Biochemist: Which surface of the target does the binder cover? The target is the C-terminal domain-containing protein of a bacterial tRNA (guanine-N(1)-)-methyltransferase, and the binder is a 64-residue minibinder.

Target: MTGSANLYLALIHHPVYNKRAEVIASAVSNLDLHDISRAAKTYSAQAFYVVTPLADQRELVRRIVSHWTQGAGASYNPDRRAALEIIRIVSSLDDAVDEISGKGGQGRPVMVVTDARAHPQSISYTELSEMLDSGRPFLLIFGTAWGLTREFIERADFVLAPIMGPTGYNHLSVRSAAAIILDRLLGRER

Starting binder: NENMIQLIKEFLEELYEQLEEAEEELEEGEGDKEEIEYLIEFYKEEIKFLEELLKEYEEEEEKQ

Predicted starting complex, target first:
């Protein structure tokens, strides 16, 4: 498909687990902002939501995005401007869902969580790709740190099957996971 | 302000490391020169912006 999909991305910084399985709000990463927005732009995602309850971190993201979209950075690098223009900064997933729902009256997005673990309710990439053809809004949700909490995952409509290679190694950065998943769903070569 | 200052410093430290690595790759002639120069340009602009922002927040804290 050539980008006719109505797809949104969200990167969740809370609630996520740290290494000791404690629930935390993780820190925003500069690399995540730039790399995921560039991947999302490449595949024509409608928006990329950076989700965190931490007001200082939302302000820093806003300042960085503004620099590249409206400030000196925008003139300097128009390609990066185009990528960062799709970033939206919100305090919660509910805020992202509300914003998507109100756009053109399109209604609540189908929420699809990504997780490194396999789940009995996991859907395949083929299944999700076929659903994306419907034109309905979809929100693809990524966790940070050591992953989204179980309770958060249970709120989703679907869980996407994990990325599996030929070994047991399954510790991709979220930037890499997002790029691989987007290419599997929307890439021209499949 | 103190959380913001710390966060900006963490972003800057990562960028300084990435800039140094890119500059070394360019000097050694490894990889795609044009792509590496593009990354260096990006790192320098982001660093400049964050250094100015850090100064802004540090000055605000001193006034309080």
């Amino acid at each position: 498909m050539t980008g006719s999909a109505n797809l949104y991305l969200a990167l969740i910084h809370h609630p996520v687990y740290n290494k000791r399985a404690e629930v935390i709000a993780s820190a925003v990463s500069n690399l995540d902002l730039h790399d995921i927005s560039r991947a999302a732009k490449t595949y024509s995602a409608q928006a990329f939501y950076v989700v965190t309850p931490l007001a200082d971190q939302r302000e820093l993201v806003r300042r960085i995005v503004s620099h590249w979209t409206q400030g000196a950075g925008a003139s300097y690098n128009p390609d990066r401007r185009a990528a960062l223009e799709i970033i939206r900064i919100v305090s919660s997933l509910d805020d992202a869902v509300d914003e998507i729902s109100g756009k053109g009256g399109q209604g609540r997005p189908v929420m699809v969580v990504t997780d490194a673990r396999a789940h009995p309710q996991s859907i395949s990439y083929t299944e999700l790709s076929e659903m994306l053809d419907s034109g309905r809004p979809f929100l693809l949700i990524f966790g940070t740190a050591w992953g989204l909490t179980r309770e958060f995952i249970e709120r989703a409509d679907f869980v996407l099957a994990p990325i599996m290679g030929p070994t047991g190694y399954n510790h991709l950065s979220v930037r890499s996971a997002a790029a691989i998943i987007l290419d599997r769903l929307l890439g021209r070569e499949r | 302000n103190e959380n913001m200052i710390q966060l900006i410093k963490e972003f800057l430290e990562e960028l300084y490391e990435q800039l140094e690595e890119a500059e070394e790759e360019l000097e050694e002639g490894e990889g795609d020169k044009e792509e590496i120069e593009y990354l260096i340009e990006f790192y320098k602009e982001e660093i400049k912006f964050l250094e100015e922002l850090l100064k802004e927040y540090e000055e605000e804290e001193e006034k309080q």

Structural biologist: A mostly helical patch, with target L60, I64 and W68 amid the more polar H34, R63, H67 and Y76, beside a loop from A27 to S29. The binder's first helix lies over the loop and L60, and its second runs from R63 to Y76. Every structure here, and every gain, loss or tie, is computed rather than measured.

Biochemist: The first trial makes I8→P, E14→R, E41→A and E45→L in the binder. Keep or drop?

Structural biologist: Drop it; predicted binding suffers badly. Positions 41 and 45 trade hydrogen bonds to target Y76 and H67 for simple packing. P8 still touches target L60 and R14 target L31, but proline may distort the first helix. The starting design remains the incumbent, our best so far.

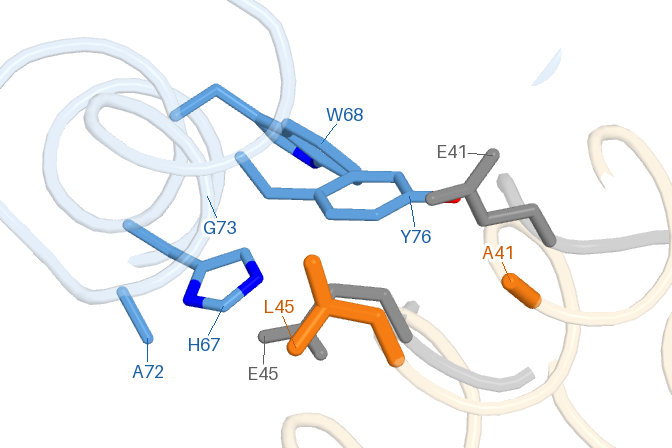
Binder E45→L and E41→A near target H67, W68 and Y76, with old side chains gray, new ones orange and target residues blue. Only one of the repeated predictions is pictured each time, with dashes for its possible hydrogen bonds; the text follows the consensus of the predictions, so the two can differ.

Biochemist: Weaker or stronger with L7→V and F42→Y?

Structural biologist: Much weaker, as modelled. V7 still meets target Q57 and L60, while Y42 retains the packing against target H34, W68 and R80 and adds a hydrogen bond to H34. The contacts don't explain the loss, though valine is shorter and less suited to helices.

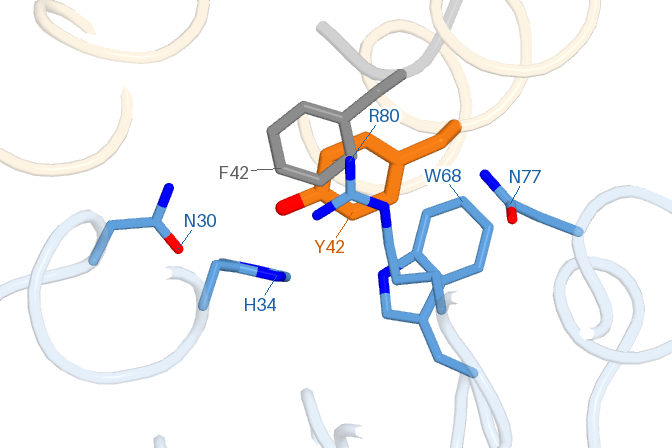
Binder F42→Y beside target H34, W68 and R80.

Biochemist: True or false: F11→L, E14→D, F49→L and L53→M together change binding very little.

Structural biologist: False; predicted binding deteriorates sharply, and no reliable pose emerges. Binder F11 had covered target V28, S29, N30, L60 and I64, and F49 target R63, I64 and H67. Losing both rings may leave too little hydrophobic cover, but the other substitutions could contribute.

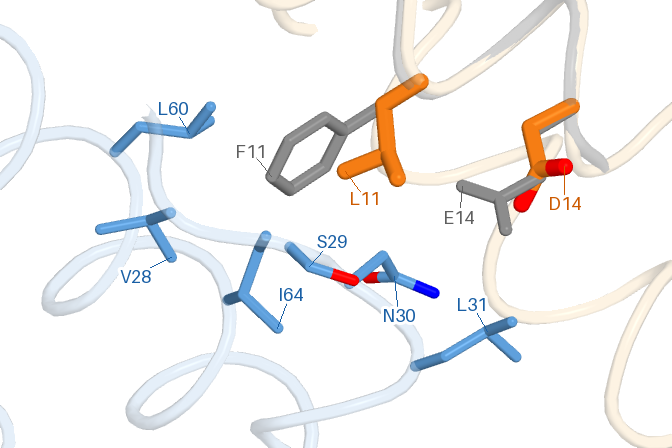
Binder F11→L and E14→D, overlaid on the earlier pose, near target V28, N30, L31 and L60.

Biochemist: How do you rate F11→Q with F49→W: better, worse or equivalent?

Structural biologist: A worse binder, by prediction. Q11 hydrogen-bonds to the target backbone at V28 and N30 but leaves I64. W49 keeps the old packing and bonds to target H67, while binder E46 loses its bond to target H34. The new polar contacts apparently don't repay what is lost.

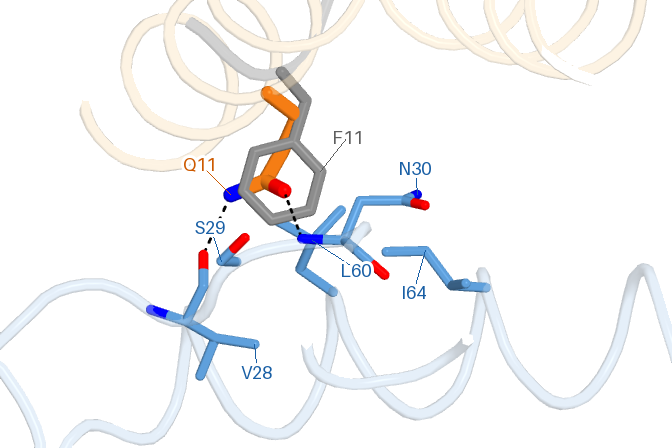
Binder F11→Q among target V28, N30, L60 and I64.

Biochemist: Would you keep E14→Q with E56→R?

Structural biologist: No; modelled binding suffers. Q14 leaves target L31 and only grazes S29 and N30. Binder E56 had a salt bridge to target R63, which arginine, carrying the same charge as that partner, cannot reproduce. Either loss could matter.

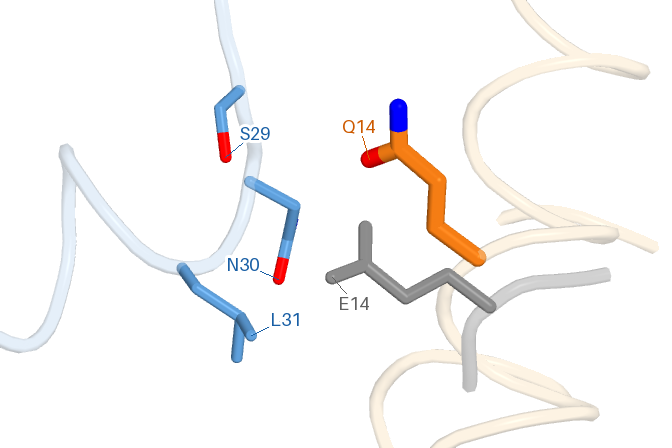
Binder E14→Q near target S29, N30 and L31.

Biochemist: Do M4→I and E46→R make it weaker or stronger?

Structural biologist: Far weaker in the prediction, with no trustworthy placement. Binder M4 had rested on target D56, E59 and L60, and E46 had hydrogen-bonded to target H34 and W68. I suspect the arginine, which is bulkier and cannot accept those bonds.

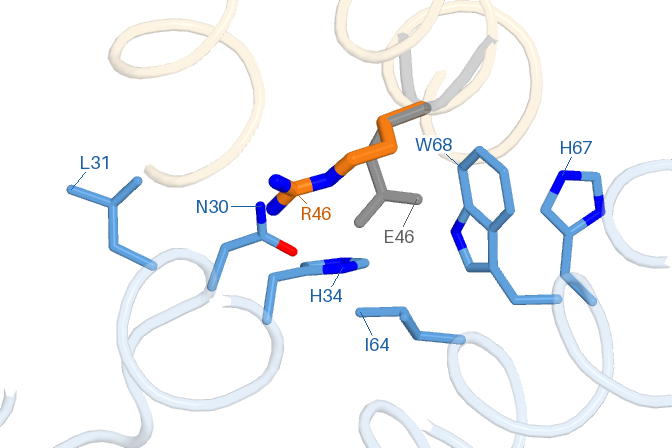
Binder E46→R, overlaid on the earlier pose, near target H34 and W68.

Biochemist: True or false: F11→Y with Y43→F makes little difference.

Structural biologist: True, as computed, so the incumbent stays. Y11 keeps most of the ring's packing, and its hydroxyl offers a hydrogen bond to the backbone of target V28. Binder position 43 has no lasting contact in either form.

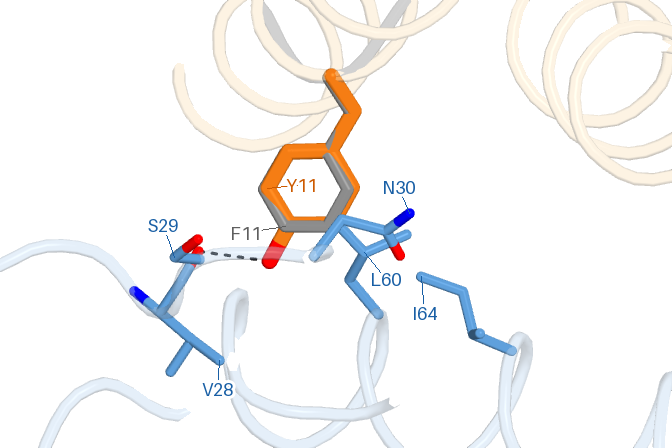
Binder F11→Y beside target V28, N30, L60 and I64.

Biochemist: Evaluate E14→M, Y38→G, E41→Q and Y57→F.

Structural biologist: Predicted to be equivalent, and not carried forward. M14 still packs against target L31, and F57 gives up only glancing contacts. Positions 38 and 41 lose hydrogen bonds to target N77 and Y76, which suggests those bonds are dispensable.

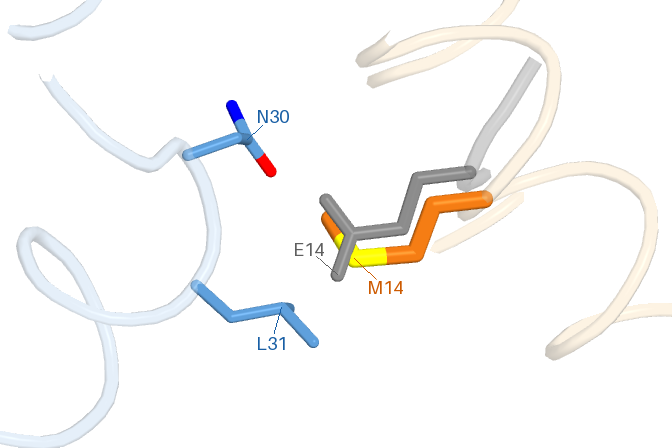
Binder E14→M next to target N30 and L31.

Biochemist: Keep or drop E14→W with F42→S?

Structural biologist: Drop it; expected binding falls steeply and the pose becomes uncertain. Serine is too small to fill the ring's place against target H34, W68 and R80, and tryptophan may crowd target L31. Their effects can't be separated.

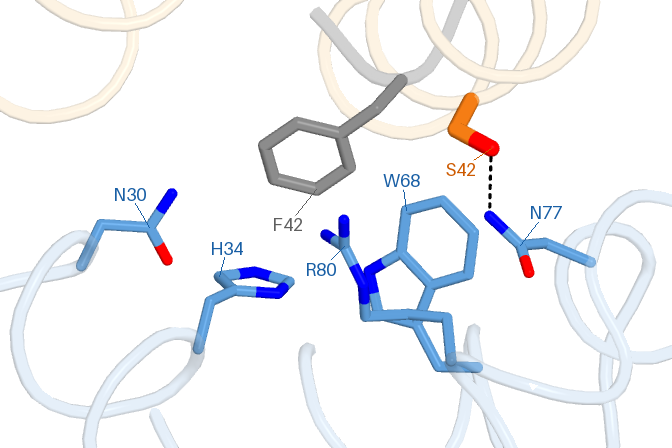
Binder F42→S near target H34, W68 and R80.

Biochemist: Weaker or stronger with F11→Y and Y38→N?

Structural biologist: Stronger, by prediction, and this becomes the incumbent. Y11 bonds to the target V28 backbone while preserving all the phenylalanine's packing. N38 lets go of target N77, and binder E41 loses its bond to target Y76. Since F11→Y gave a tie alongside Y43→F, the tyrosine can't take sole credit.

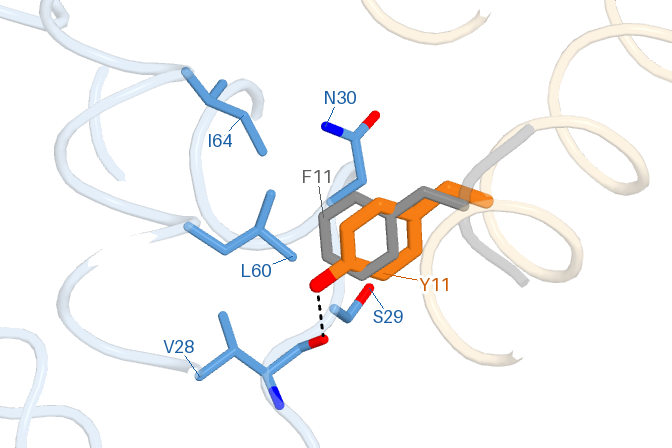
Binder F11→Y against target V28, S29, N30, L60 and I64.

Biochemist: True or false: N3→P with E41→A hardly shifts binding.

Structural biologist: False; modelled binding improves, and both are carried forward. A41 packs against target Y76 as the glutamate did, and binder L53 regains contact with target R63. Position 3 stays off the target. Proline is often tolerated at a helix's start and alanine favors helices, so the benefit may lie in the binder's fold.

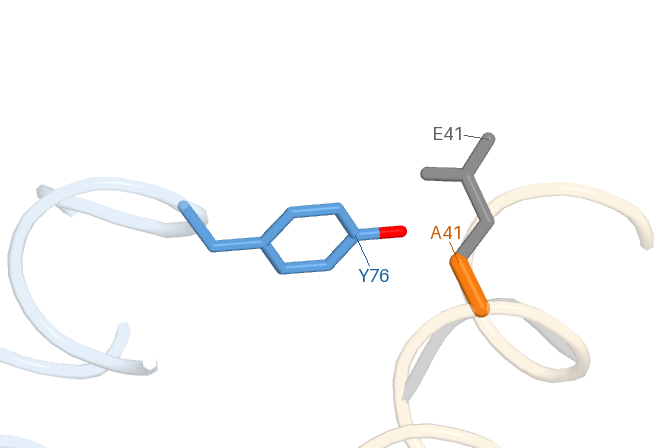
Binder E41→A beside target Y76.

Biochemist: Better, worse or equivalent with F42→Y and E56→D?

Structural biologist: Worse, according to the prediction. Y42 again adds a bond to target H34 without losing packing. The binder's new aspartate keeps the negative charge but loses the salt bridge to target R63, presumably because it is too short.

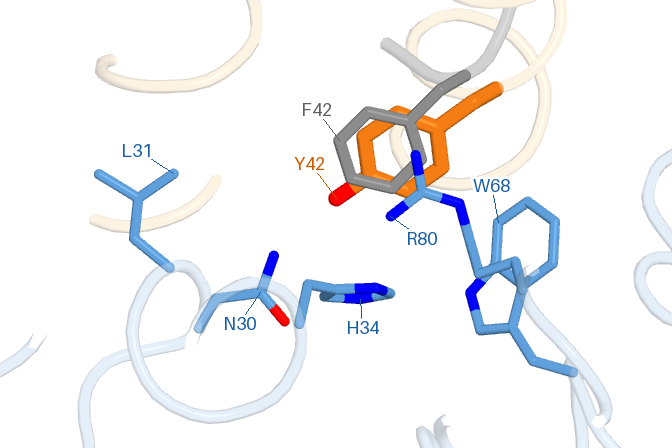
Binder F42→Y among target H34, W68 and R80.

Biochemist: Would you keep Y11→F with F42→M?

Structural biologist: I'd drop it; computed binding suffers greatly. F11 forfeits the bond to target V28, and M42 touches target W68 and R80 but not H34. Phenylalanine at 11 served in the starting design, so I lean toward blaming the loss of the flat ring at 42.

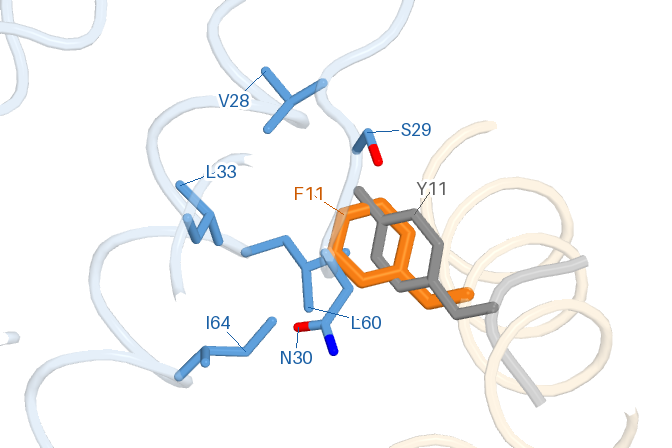
Binder Y11→F near target V28, N30, L60 and I64.

Biochemist: Is the binder weaker or stronger with L15→Q and E56→T?

Structural biologist: Much weaker, as predicted. T56 cannot form the salt bridge to target R63. Position 15 only brushes the target either way, yet binder E46 loses its bond to target W68 and binder L50 leaves target I64. The leucine may have helped hold the helices in place.

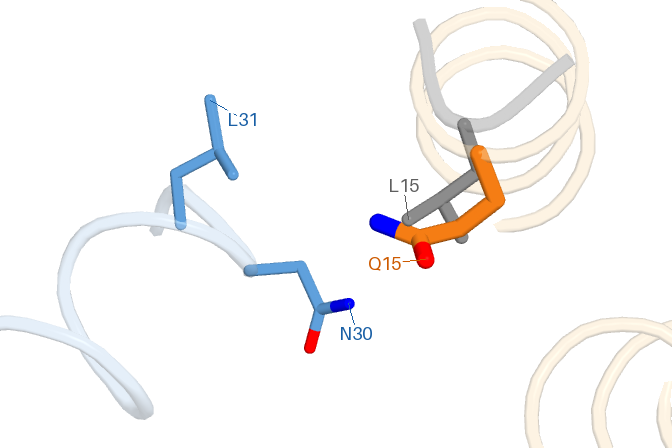
Binder L15→Q near target N30 and L31.

Biochemist: True or false: L7→G with F42→Y leaves binding much as it is.

Structural biologist: False; it deteriorates severely in the model. Glycine leaves target Q57, scarcely reaches L60 and tends to loosen helices. Y42 keeps its packing and now bonds to target N30. Every variant with that tyrosine has lost ground, but always with another substitution that could be responsible.

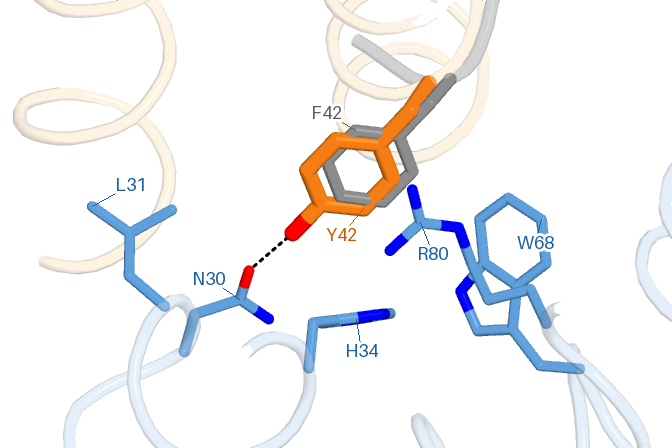
Binder F42→Y beside target N30, H34, W68 and R80.

Biochemist: Evaluate I8→Y, L15→F, F42→W and L53→Y.

Structural biologist: A far worse binder by prediction, without a dependable pose. Binder I8 had met target L60, L53 target R63, and F42 the site around target W68. All the replacements are larger, so crowding is plausible, though I can't say where.

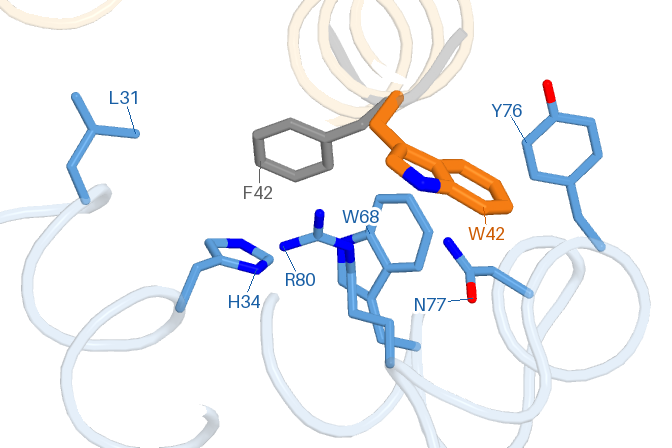
Binder F42→W, overlaid on the earlier pose, near target H34, W68 and R80.

Biochemist: Keep or drop M4→I, Q18→N, E24→R and E45→H?

Structural biologist: Keep it; predicted binding improves, giving a new incumbent. H45 preserves the hydrogen bond to target H67 and the packing on H67 and W68, and also reaches Y76, an aromatic neighborhood that should suit its ring. I4 keeps methionine's contacts, N18 skims target L31, and R24 stays clear. Binder L7, A41 and F42 gain contacts with target A27, Y76 and L31, respectively, while F49 leaves target R63. No substitution is isolated, but the tolerance of I4 strengthens my earlier suspicion of E46→R.

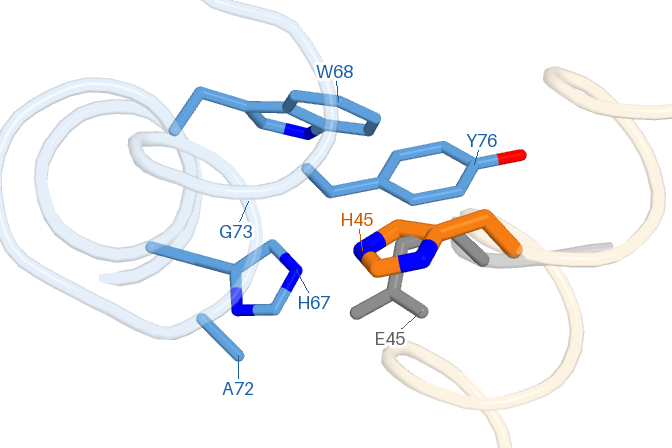
Binder E45→H against target H67, W68 and Y76.

Biochemist: Weaker or stronger with Y11→A and E14→D?

Structural biologist: Far weaker, as computed. A11 loses the bond to target V28 and the ring's broad packing, just grazing target N30. In the incumbent, binder E14 rests on target L31 and forms a salt bridge with R175; the shorter aspartate does neither.

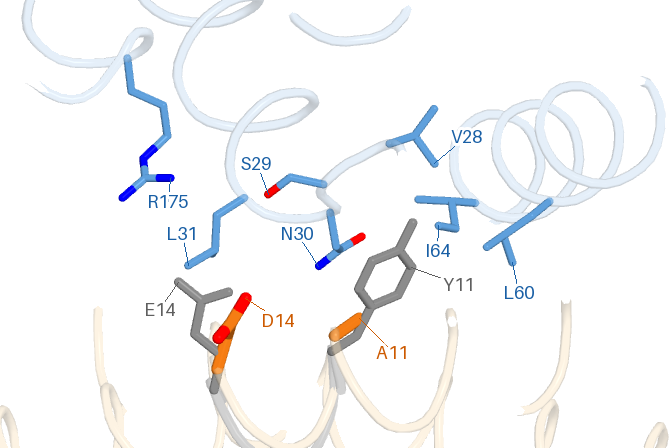
Binder Y11→A and E14→D near target V28, N30, L31 and R175.

Biochemist: Which design comes out best overall?

Structural biologist: The incumbent carrying N3→P, M4→I, F11→Y, Q18→N, E24→R, Y38→N, E41→A and E45→H. It is predicted to bind far better than the start, with a confidently modelled interface.

Final binder: NEPIIQLIKEYLEELYENLEEAERELEEGEGDKEEIENLIAFYKHEIKFLEELLKEYEEEEEKQ

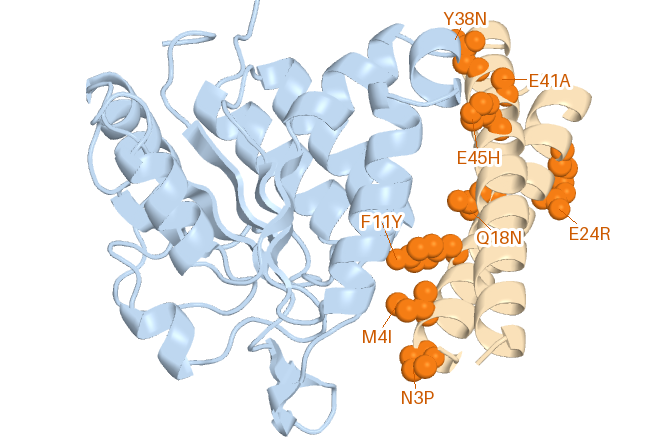
The whole final complex, with the target pale blue, the binder pale orange and side chains that differ from the start as orange spheres.

Biochemist: So what does this target want from a binder?

Structural biologist: The predictions favor aromatic rings at three binder positions: tyrosine or phenylalanine at 11, between the target's V28 loop and L60; phenylalanine at 42, against target H34, W68 and R80; and phenylalanine at 49, over target I64 and H67. Around them, aliphatic side chains at binder 4, 7 and 8 cover target L60, while leucines at 50 and 53 meet target I64 and R63.

They also favor polar groups with enough reach: binder E46 for target N30, H34 and W68, binder E56 for target R63, and glutamate at 14 for target L31 and R175, although methionine was tolerated there. Histidine at 45 and alanine at 41 fit beside target Y76.

Avoid shrinking the rings, shortening or reversing the acids at 46 and 56, putting proline or glycine within the first helix, or adding bulk at several positions at once. An extra hydrogen bond is no guarantee of predicted gain. Because the substitutions came in groups, each of these preferences is an inference.